# Side-chain changes in an antibody Fv against an ACT domain-containing protein

The site on this ACT domain-containing protein from Bacteroidota posed a mixed chemical problem. A largely nonpolar helical face lay beside strands bearing both arginines and acids, so a binder had to cover hydrophobic surface while accommodating charges of either sign. All structures and binding effects here were computed, and would need experimental confirmation.

Target sequence: MSSEGNRIVSAKWTTHKILSFLTRIRIMGIDKIGMFNEISNLISKELSINMRTINIEVHDGIFEGILDLYVHNTKDLNNLIMNLIKIKGIDSVRRIETIEG

Starting Fv: VH: DVQLQESGPSLVKPSQTLSLTCSVTGDSVRSGYWSWIRKFPGNRLEYMGYVSSSGSAYYNPSLKSRISITRDTSKNQYYLDLNSVTTEDTATYYCANYTLAYWGQGTLVTVSA VL: DIVLTQSPATLSVTPGNSVSLSCRASQSVLVELHWYQQKSHESPRLLIKYAELRESGIPSRFSGSGSGTDFTLSINSVETEDFGMYFCQQTESRPWTFGGGTKLEIK

In silico complex, binder last:
Amino acid sequence: MSSEGNRIVSAKWTTHKILSFLTRIRIMGIDKIGMFNEISNLISKELSINMRTINIEVHDGIFEGILDLYVHNTKDLNNLIMNLIKIKGIDSVRRIETIEG
Amino acid sequence: DVQLQESGPSLVKPSQTLSLTCSVTGDSVRSGYWSWIRKFPGNRLEYMGYVSSSGSAYYNPSLKSRISITRDTSKNQYYLDLNSVTTEDTATYYCANYTLAYWGQGTLVTVSA
Amino acid sequence: DIVLTQSPATLSVTPGNSVSLSCRASQSVLVELHWYQQKSHESPRLLIKYAELRESGIPSRFSGSGSGTDFTLSINSVETEDFGMYFCQQTESRPWTFGGGTKLEIK
């Protein structure tokens, strides 16, 4: 049940609830020792962003991650993207279409 | 260290298929995502699509069923096929990596009768 | 499709002066906005990625700023080698699109 699925119920809801948006990002770069830990610590501990799913693949030393995340607003998403791209070894962080699309 | 080079015909007749090859050195086509971009007369750039590390592709909807991007990892090459071309497909075609940090030199393809 | 509108279309400047180039998106592209330079008879060159991060080897006189819909490329103390075309590109939403470009020319 998404937050939009409660439009009929919204007449009974308080508007003070902080909304979260599901977003999907692709992270690509060169794999290194501790890369997964560095990414997960940044997202979960430093930025307090809830991860829904994570798919990580490594091919010939190239790291590719597909992450589904719950963010509250575009400012938090901008901050996430900027922090991720600054990790040494990461070459791109791009938003991609979610399944709900 | 990564180098890309386009090759193929410079002149294609309308209704034919435009076919280009990108040869990659200094990196592996198998493990990366690889792009095609074109620049029309008048300085308009269009991102055409990419082929992924799994061999699947993304295509710009403006090109829909006319475009195919494929690869041959044993040759370290990837390819552009654009079907049913018209004079509006006259452009300089570039291959590039996923982040567009490395570009080929570009090849001008003219579509004319 | 997200439309990127670059202004001005042409910018004339005397070397040594500073300039700012604008790129406006028809909807938010977050920070997924990148800047390229293309000189005559050359391939595009990536200058700035993610709105503000200089690519390796790009002189510090180039800087970028913005997020969402409004982005700026700044060139501090323009040099003669800087003349050419400048394009912005967004990668937030498919299809990924480029702006129409700004021509930077000598005054």

Numbering runs sequentially along each chain, not by an antibody convention. Binder residues are labelled heavy or light.

## Heavy T99E

Heavy T99, in CDR-H3, rested against target D91. With glutamate there, the binder's hold was predicted to loosen sharply, and the starting design remained the running best. No reliable pose emerged, plausibly because the change set one carboxylate against another.

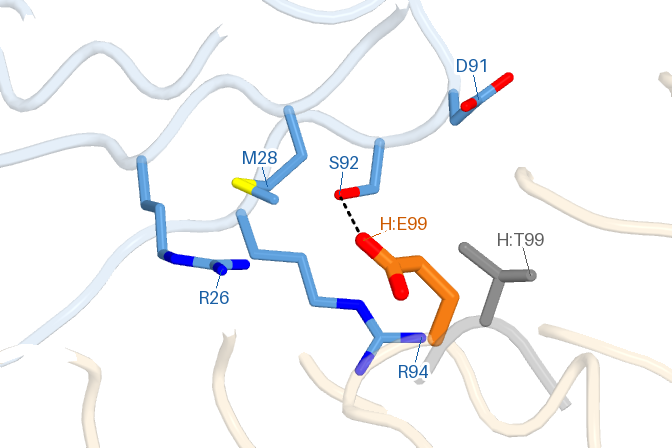
Heavy T99E near target D91 and R94, with the old side chain gray, the new one orange and target residues blue. In every panel, a dashed line is a polar contact in that particular model; only those that persist from model to model count as bonds in the text.

## Heavy Y33L and light Y50W

Heavy Y33 (CDR-H1) contacted target M28 and hydrogen-bonded to E64. Light Y50 (CDR-L2) covered target I81, I85 and V93 and bonded to the V93 backbone. Predicted binding strength for this mutant fell far below that of the running best. Its placement was uncertain. Both changes removed a hydrogen-bonding hydroxyl, and either could have been responsible.

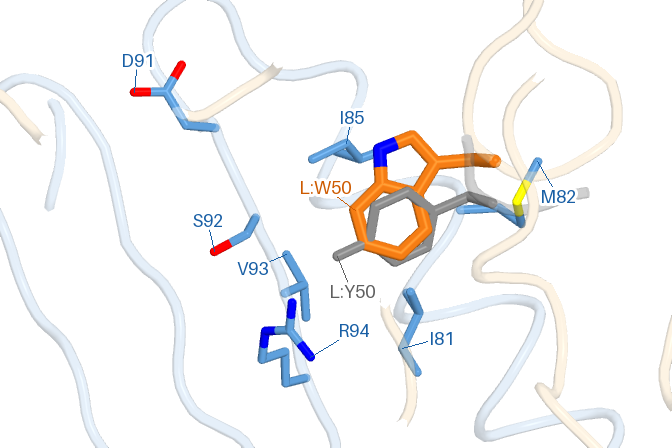
Light Y50W with target I81, I85 and V93.

## Light V31K

Light V31 (CDR-L1) lay against N78, I81 and M82 of the target helix, its backbone bonded to N78. Predicted affinity for the lysine mutant was severely compromised. It found no dependable pose, and a long, charged side chain probably suited this largely nonpolar patch poorly.

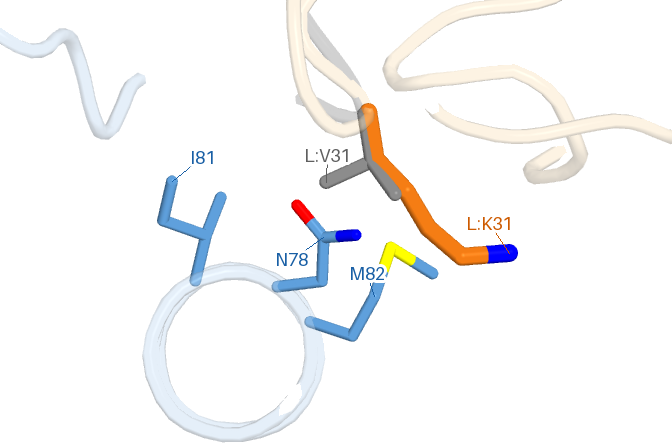
Light V31K, laid onto the earlier design's pose, with target N78, I81 and M82.

## Heavy Y98Q and light S93N

Heavy Y98 (CDR-H3) lay on target M28 and R94 and made a backbone hydrogen bond to R94; light S93 (CDR-L3) had no steady partner. With both changes present, the modelled hold weakened greatly. The complex could not be placed reliably. Loss of the aromatic ring was the likelier cause, though it was not tested alone.

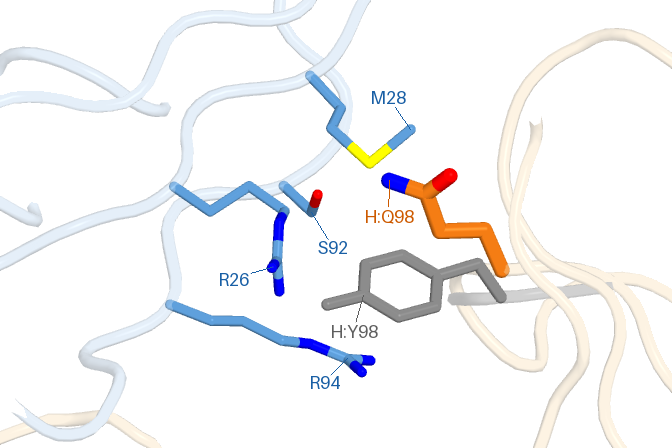
Heavy Y98Q, laid onto the earlier design's pose, with target M28 and R94.

## Light L30S/E52Y

Light L30 (CDR-L1) touched target T74 and L77, and light E52 (CDR-L2) touched target M82. Computed binding was much weaker than for the running best. No trustworthy pose resulted. Serine may have left the helix uncovered, or tyrosine may have crowded it.

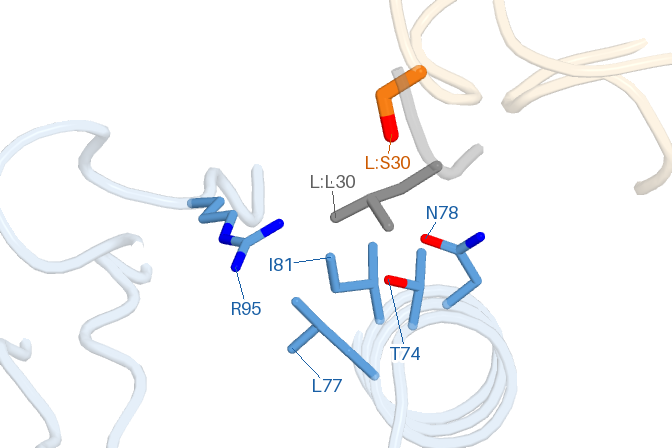
Light L30S with target T74, L77 and I81.

## Heavy Y98Q and light E92N

The same change at heavy Y98, which contacted target M28 and R94, was paired with one at light E92 (CDR-L3), the salt-bridge partner of target R95. Expected affinity was badly compromised. The pose was unresolved, perhaps because the mutant had given up both an aromatic contact and a charge pair.

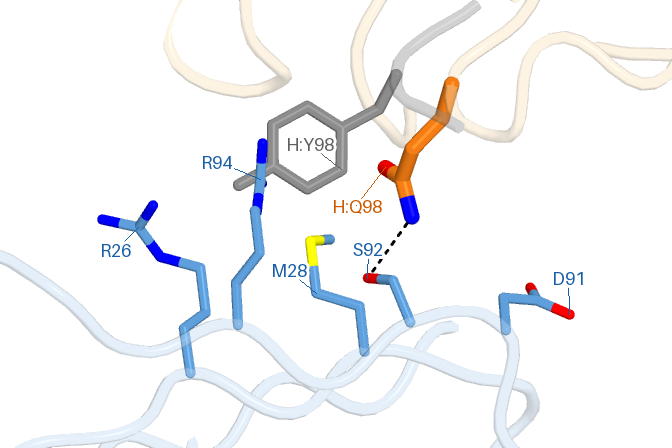
Heavy Y98Q with target R26, M28 and R94.

## Heavy Y98N/T99I

These changes replaced neighbouring CDR-H3 residues that together touched target M28, R94 and D91. The binder's grip was predicted to slacken drastically. Again no pose was credible. Every mutant lacking heavy Y98 had fared similarly, suggesting that the ring mattered, although each carried a second change.

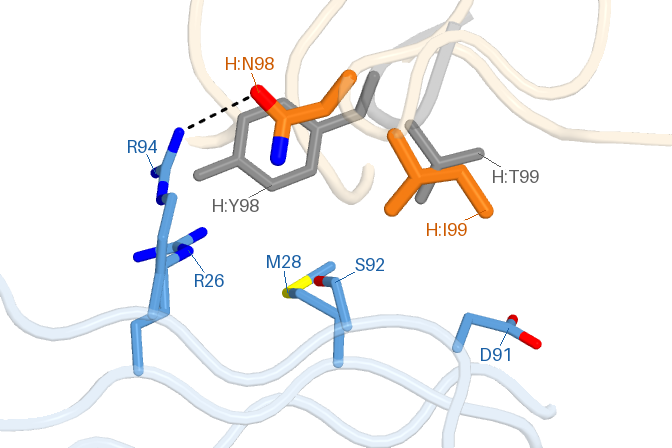
Heavy Y98N/T99I with target M28, D91 and R94.

## Light T91R

Light T91 (CDR-L3) sat against target R94. Modelled binding for the arginine mutant was lower than for the running best. The new side chain only grazed target R94, heavy Y98 lost its contacts with that residue, and light V31 lost its bond to target N78. A bulky cation beside the target's arginine probably unsettled the wider interface.

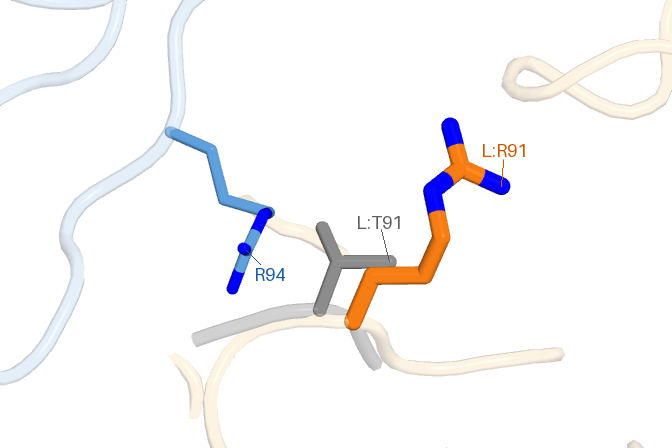
Light T91R with target R94.

## Light T91S/E92D

Light T91 contacted target R94, while light E92 lay along target R95 and paired with its charge. Predicted affinity improved, and this mutant became the running best. Light S91 and D92 kept the R94 contact and the salt bridge, respectively. Light Y50 gained target M82, while light E32 lost a bond to the target R95 backbone. The shorter side chains may have allowed closer seating, but neither could be credited alone.

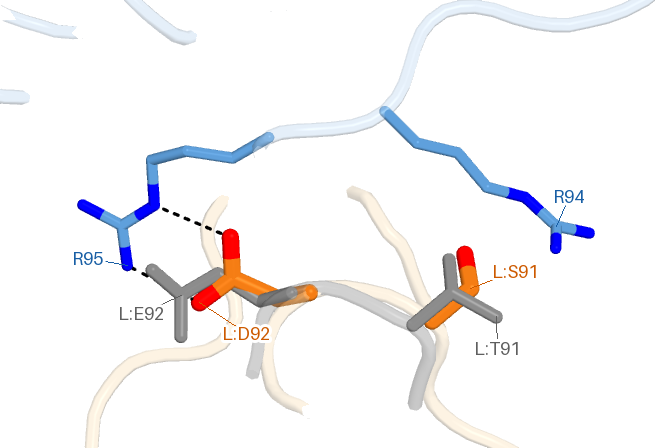
Light T91S/E92D with target R94 and R95.

## Heavy R30L and light E32D

In the running best, heavy R30 (CDR-H1) formed a salt bridge with target D60, and light E32 (CDR-L1) lay against target R94. With both replaced, the computed hold loosened. Heavy L30 scarcely reached target D60, light D32 only brushed target I81, V93 and R94, and light Y50 lost target M82. The missing charge pair, the acid's shorter reach, or both could explain this.

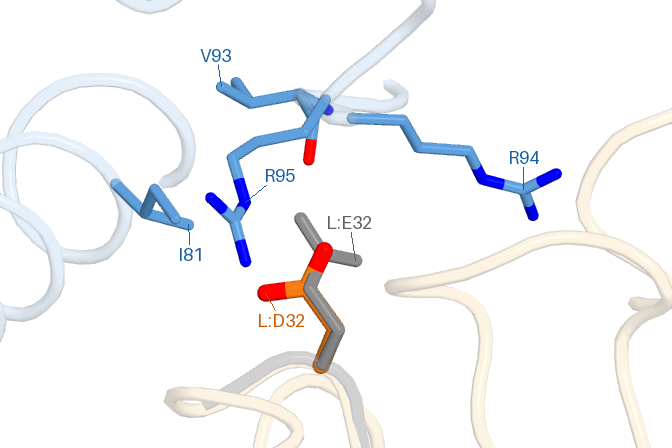
Light E32D with target I81, V93, R94 and R95.

## Heavy G32R

Heavy G32 (CDR-H1) made no steady target contact. Predicted binding strength for the arginine mutant was higher than for the running best, which it replaced, carrying light T91S/E92D forward. Heavy R32 formed a salt bridge with target D91, and heavy S31 exchanged contact with target I62 for a hydrogen bond to D60. The gain probably came from reaching an acid that had lacked a charged partner on the binder.

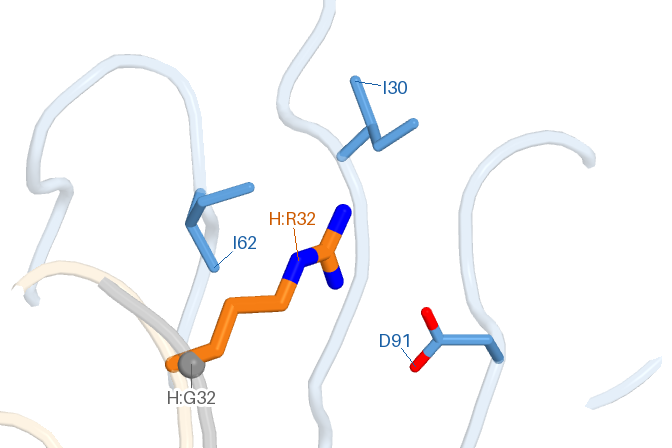
Heavy G32R with target I30, I62 and D91.

## Heavy R32G/Y33L

Heavy R32 paired with target D91, while heavy Y33 contacted target R26, M28 and E64 and bonded to E64. Computed affinity for this mutant was heavily compromised. The salt bridge vanished, and heavy L33 kept only target R26 and M28. Heavy S53 picked up a bond to target E64, apparently without compensating. Since the drop seemed larger than the earlier gain from arginine, losing the tyrosine probably contributed.

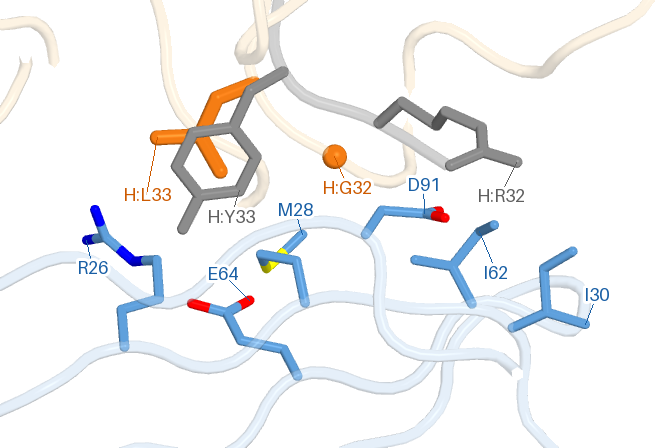
Heavy R32G/Y33L with target R26, M28, E64 and D91.

## Light E52Q

Light E52 touched target M82. With glutamine present, the binder's hold was predicted to stay about the same, and the running best was retained. Light Q52 kept that contact, suggesting that the charge mattered little here.

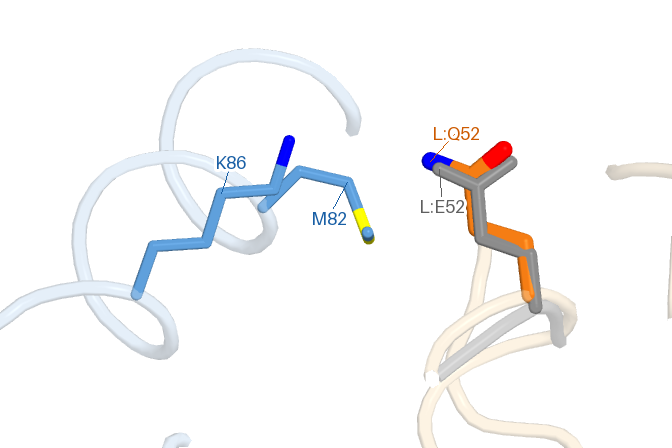
Light E52Q with target M82 and K86.

## Light V31Q

Light V31 still contacted target N78, I81 and M82. Expected binding for the glutamine mutant was far below that of the running best. No convincing pose formed. Glutamine is neutral, so the trouble it shared with lysine was probably length or polarity more than charge.

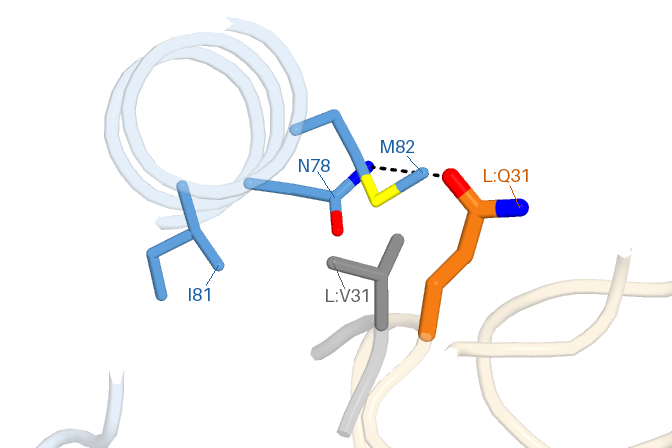
Light V31Q with target N78, I81 and M82.

## Light E32L/D92E

Light E32 contacted target R94, and light D92 paired with target R95. Modelled affinity was compromised. Light L32 lay against target I81 instead of R94, while light E92 preserved the salt bridge. Removing an acid beside the arginines may have been costly, but the second change also undid part of an earlier gain.

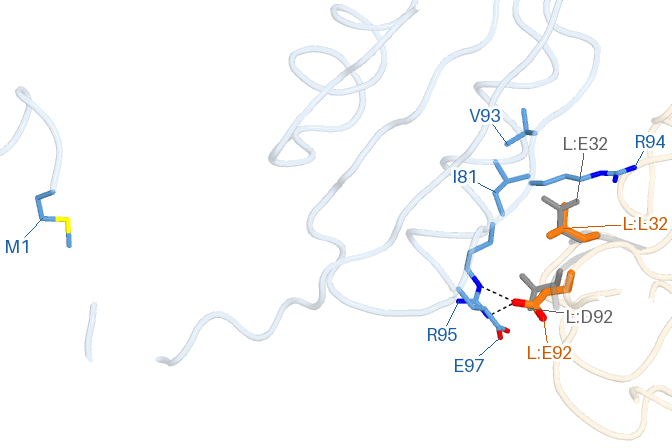
Light E32L/D92E with target I81, R94 and R95.

## Heavy Y50S and light V31I

Heavy Y50 (CDR-H2) only skimmed target R26, whereas light V31 sat on target N78, I81 and M82. With both changes, the hold was predicted to weaken. Light I31 kept the side-chain contacts but not the backbone bond to N78. Heavy S50 had no steady partner, and heavy Y33 and Y98 both lost target R26. Isoleucine may have been too large, or heavy Y50 may have supported its neighbours.

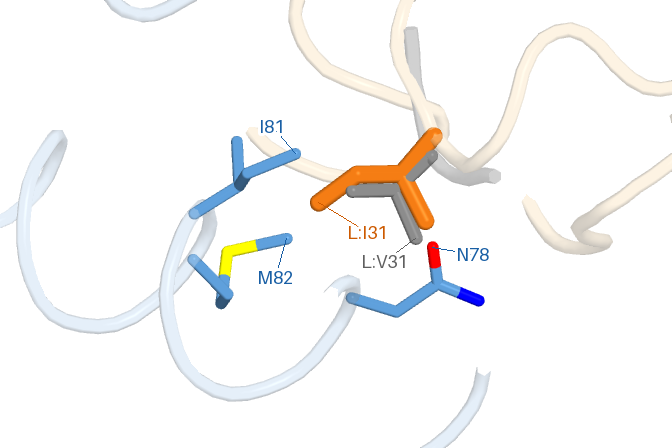
Light V31I with target N78, I81 and M82.

## Light E32R

Light E32 lay against target R94, near R95. Predicted binding for the arginine mutant was much lower than for the running best. It had no reliable pose, consistent with repulsion from those arginines. Together with the aspartate and leucine mutants, this suggested a preference for an acid of glutamate's length.

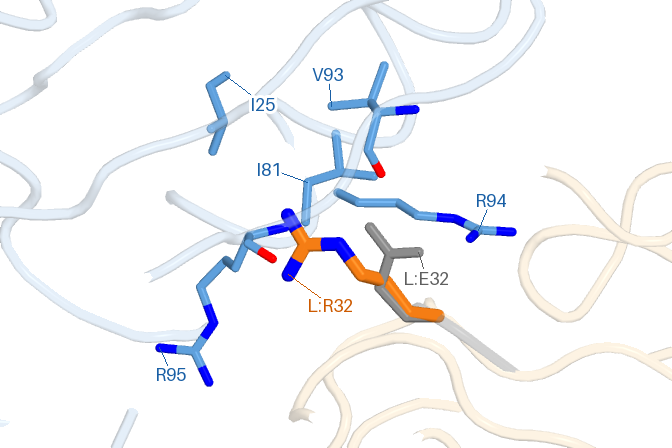
Light E32R, laid onto the earlier design's pose, with target I81, R94 and R95.

## The resulting design

The best design overall combined heavy G32R with light T91S/E92D. Its interface was modelled with confidence, and its predicted binding was far better than that of the start.

Final Fv: VH: DVQLQESGPSLVKPSQTLSLTCSVTGDSVRSRYWSWIRKFPGNRLEYMGYVSSSGSAYYNPSLKSRISITRDTSKNQYYLDLNSVTTEDTATYYCANYTLAYWGQGTLVTVSA VL: DIVLTQSPATLSVTPGNSVSLSCRASQSVLVELHWYQQKSHESPRLLIKYAELRESGIPSRFSGSGSGTDFTLSINSVETEDFGMYFCQQSDSRPWTFGGGTKLEIK

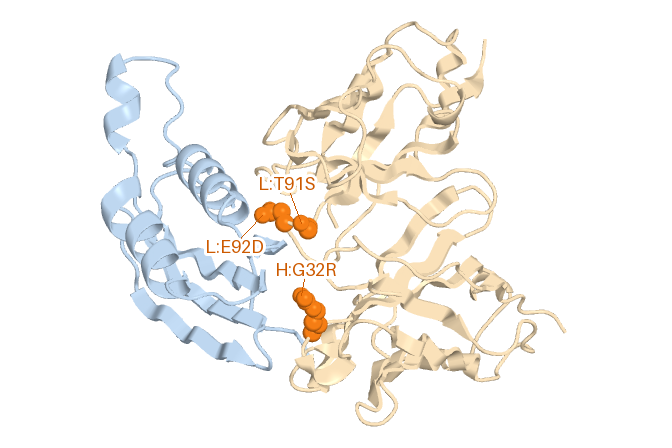
The whole final complex, with the target pale blue, the binder pale orange and side chains that differ from the start as orange spheres.

## What the target favored

On the target helix, the predictions favored nonpolar cover from light L30, V31, Y50 and L53, with a compact side chain at light 31. Light 52 accepted either acid or amide. On the strands, they favored keeping the tyrosines that combined packing with hydrogen bonding: heavy Y33 at target M28 and E64, heavy Y98 at target R26, M28 and R94, and light Y50 at the target V93 backbone. Those preferences rested on paired changes.

Charge was best placed residue by residue: arginine at heavy 32 for target D91, aspartate at light 92 for target R95 alongside a small serine at light 91, and glutamate at light 32 beside target R94, which light W96 also contacted. The predictions disfavored an acid at heavy 99, arginine at light 32 or 91, and long polar side chains at light 31.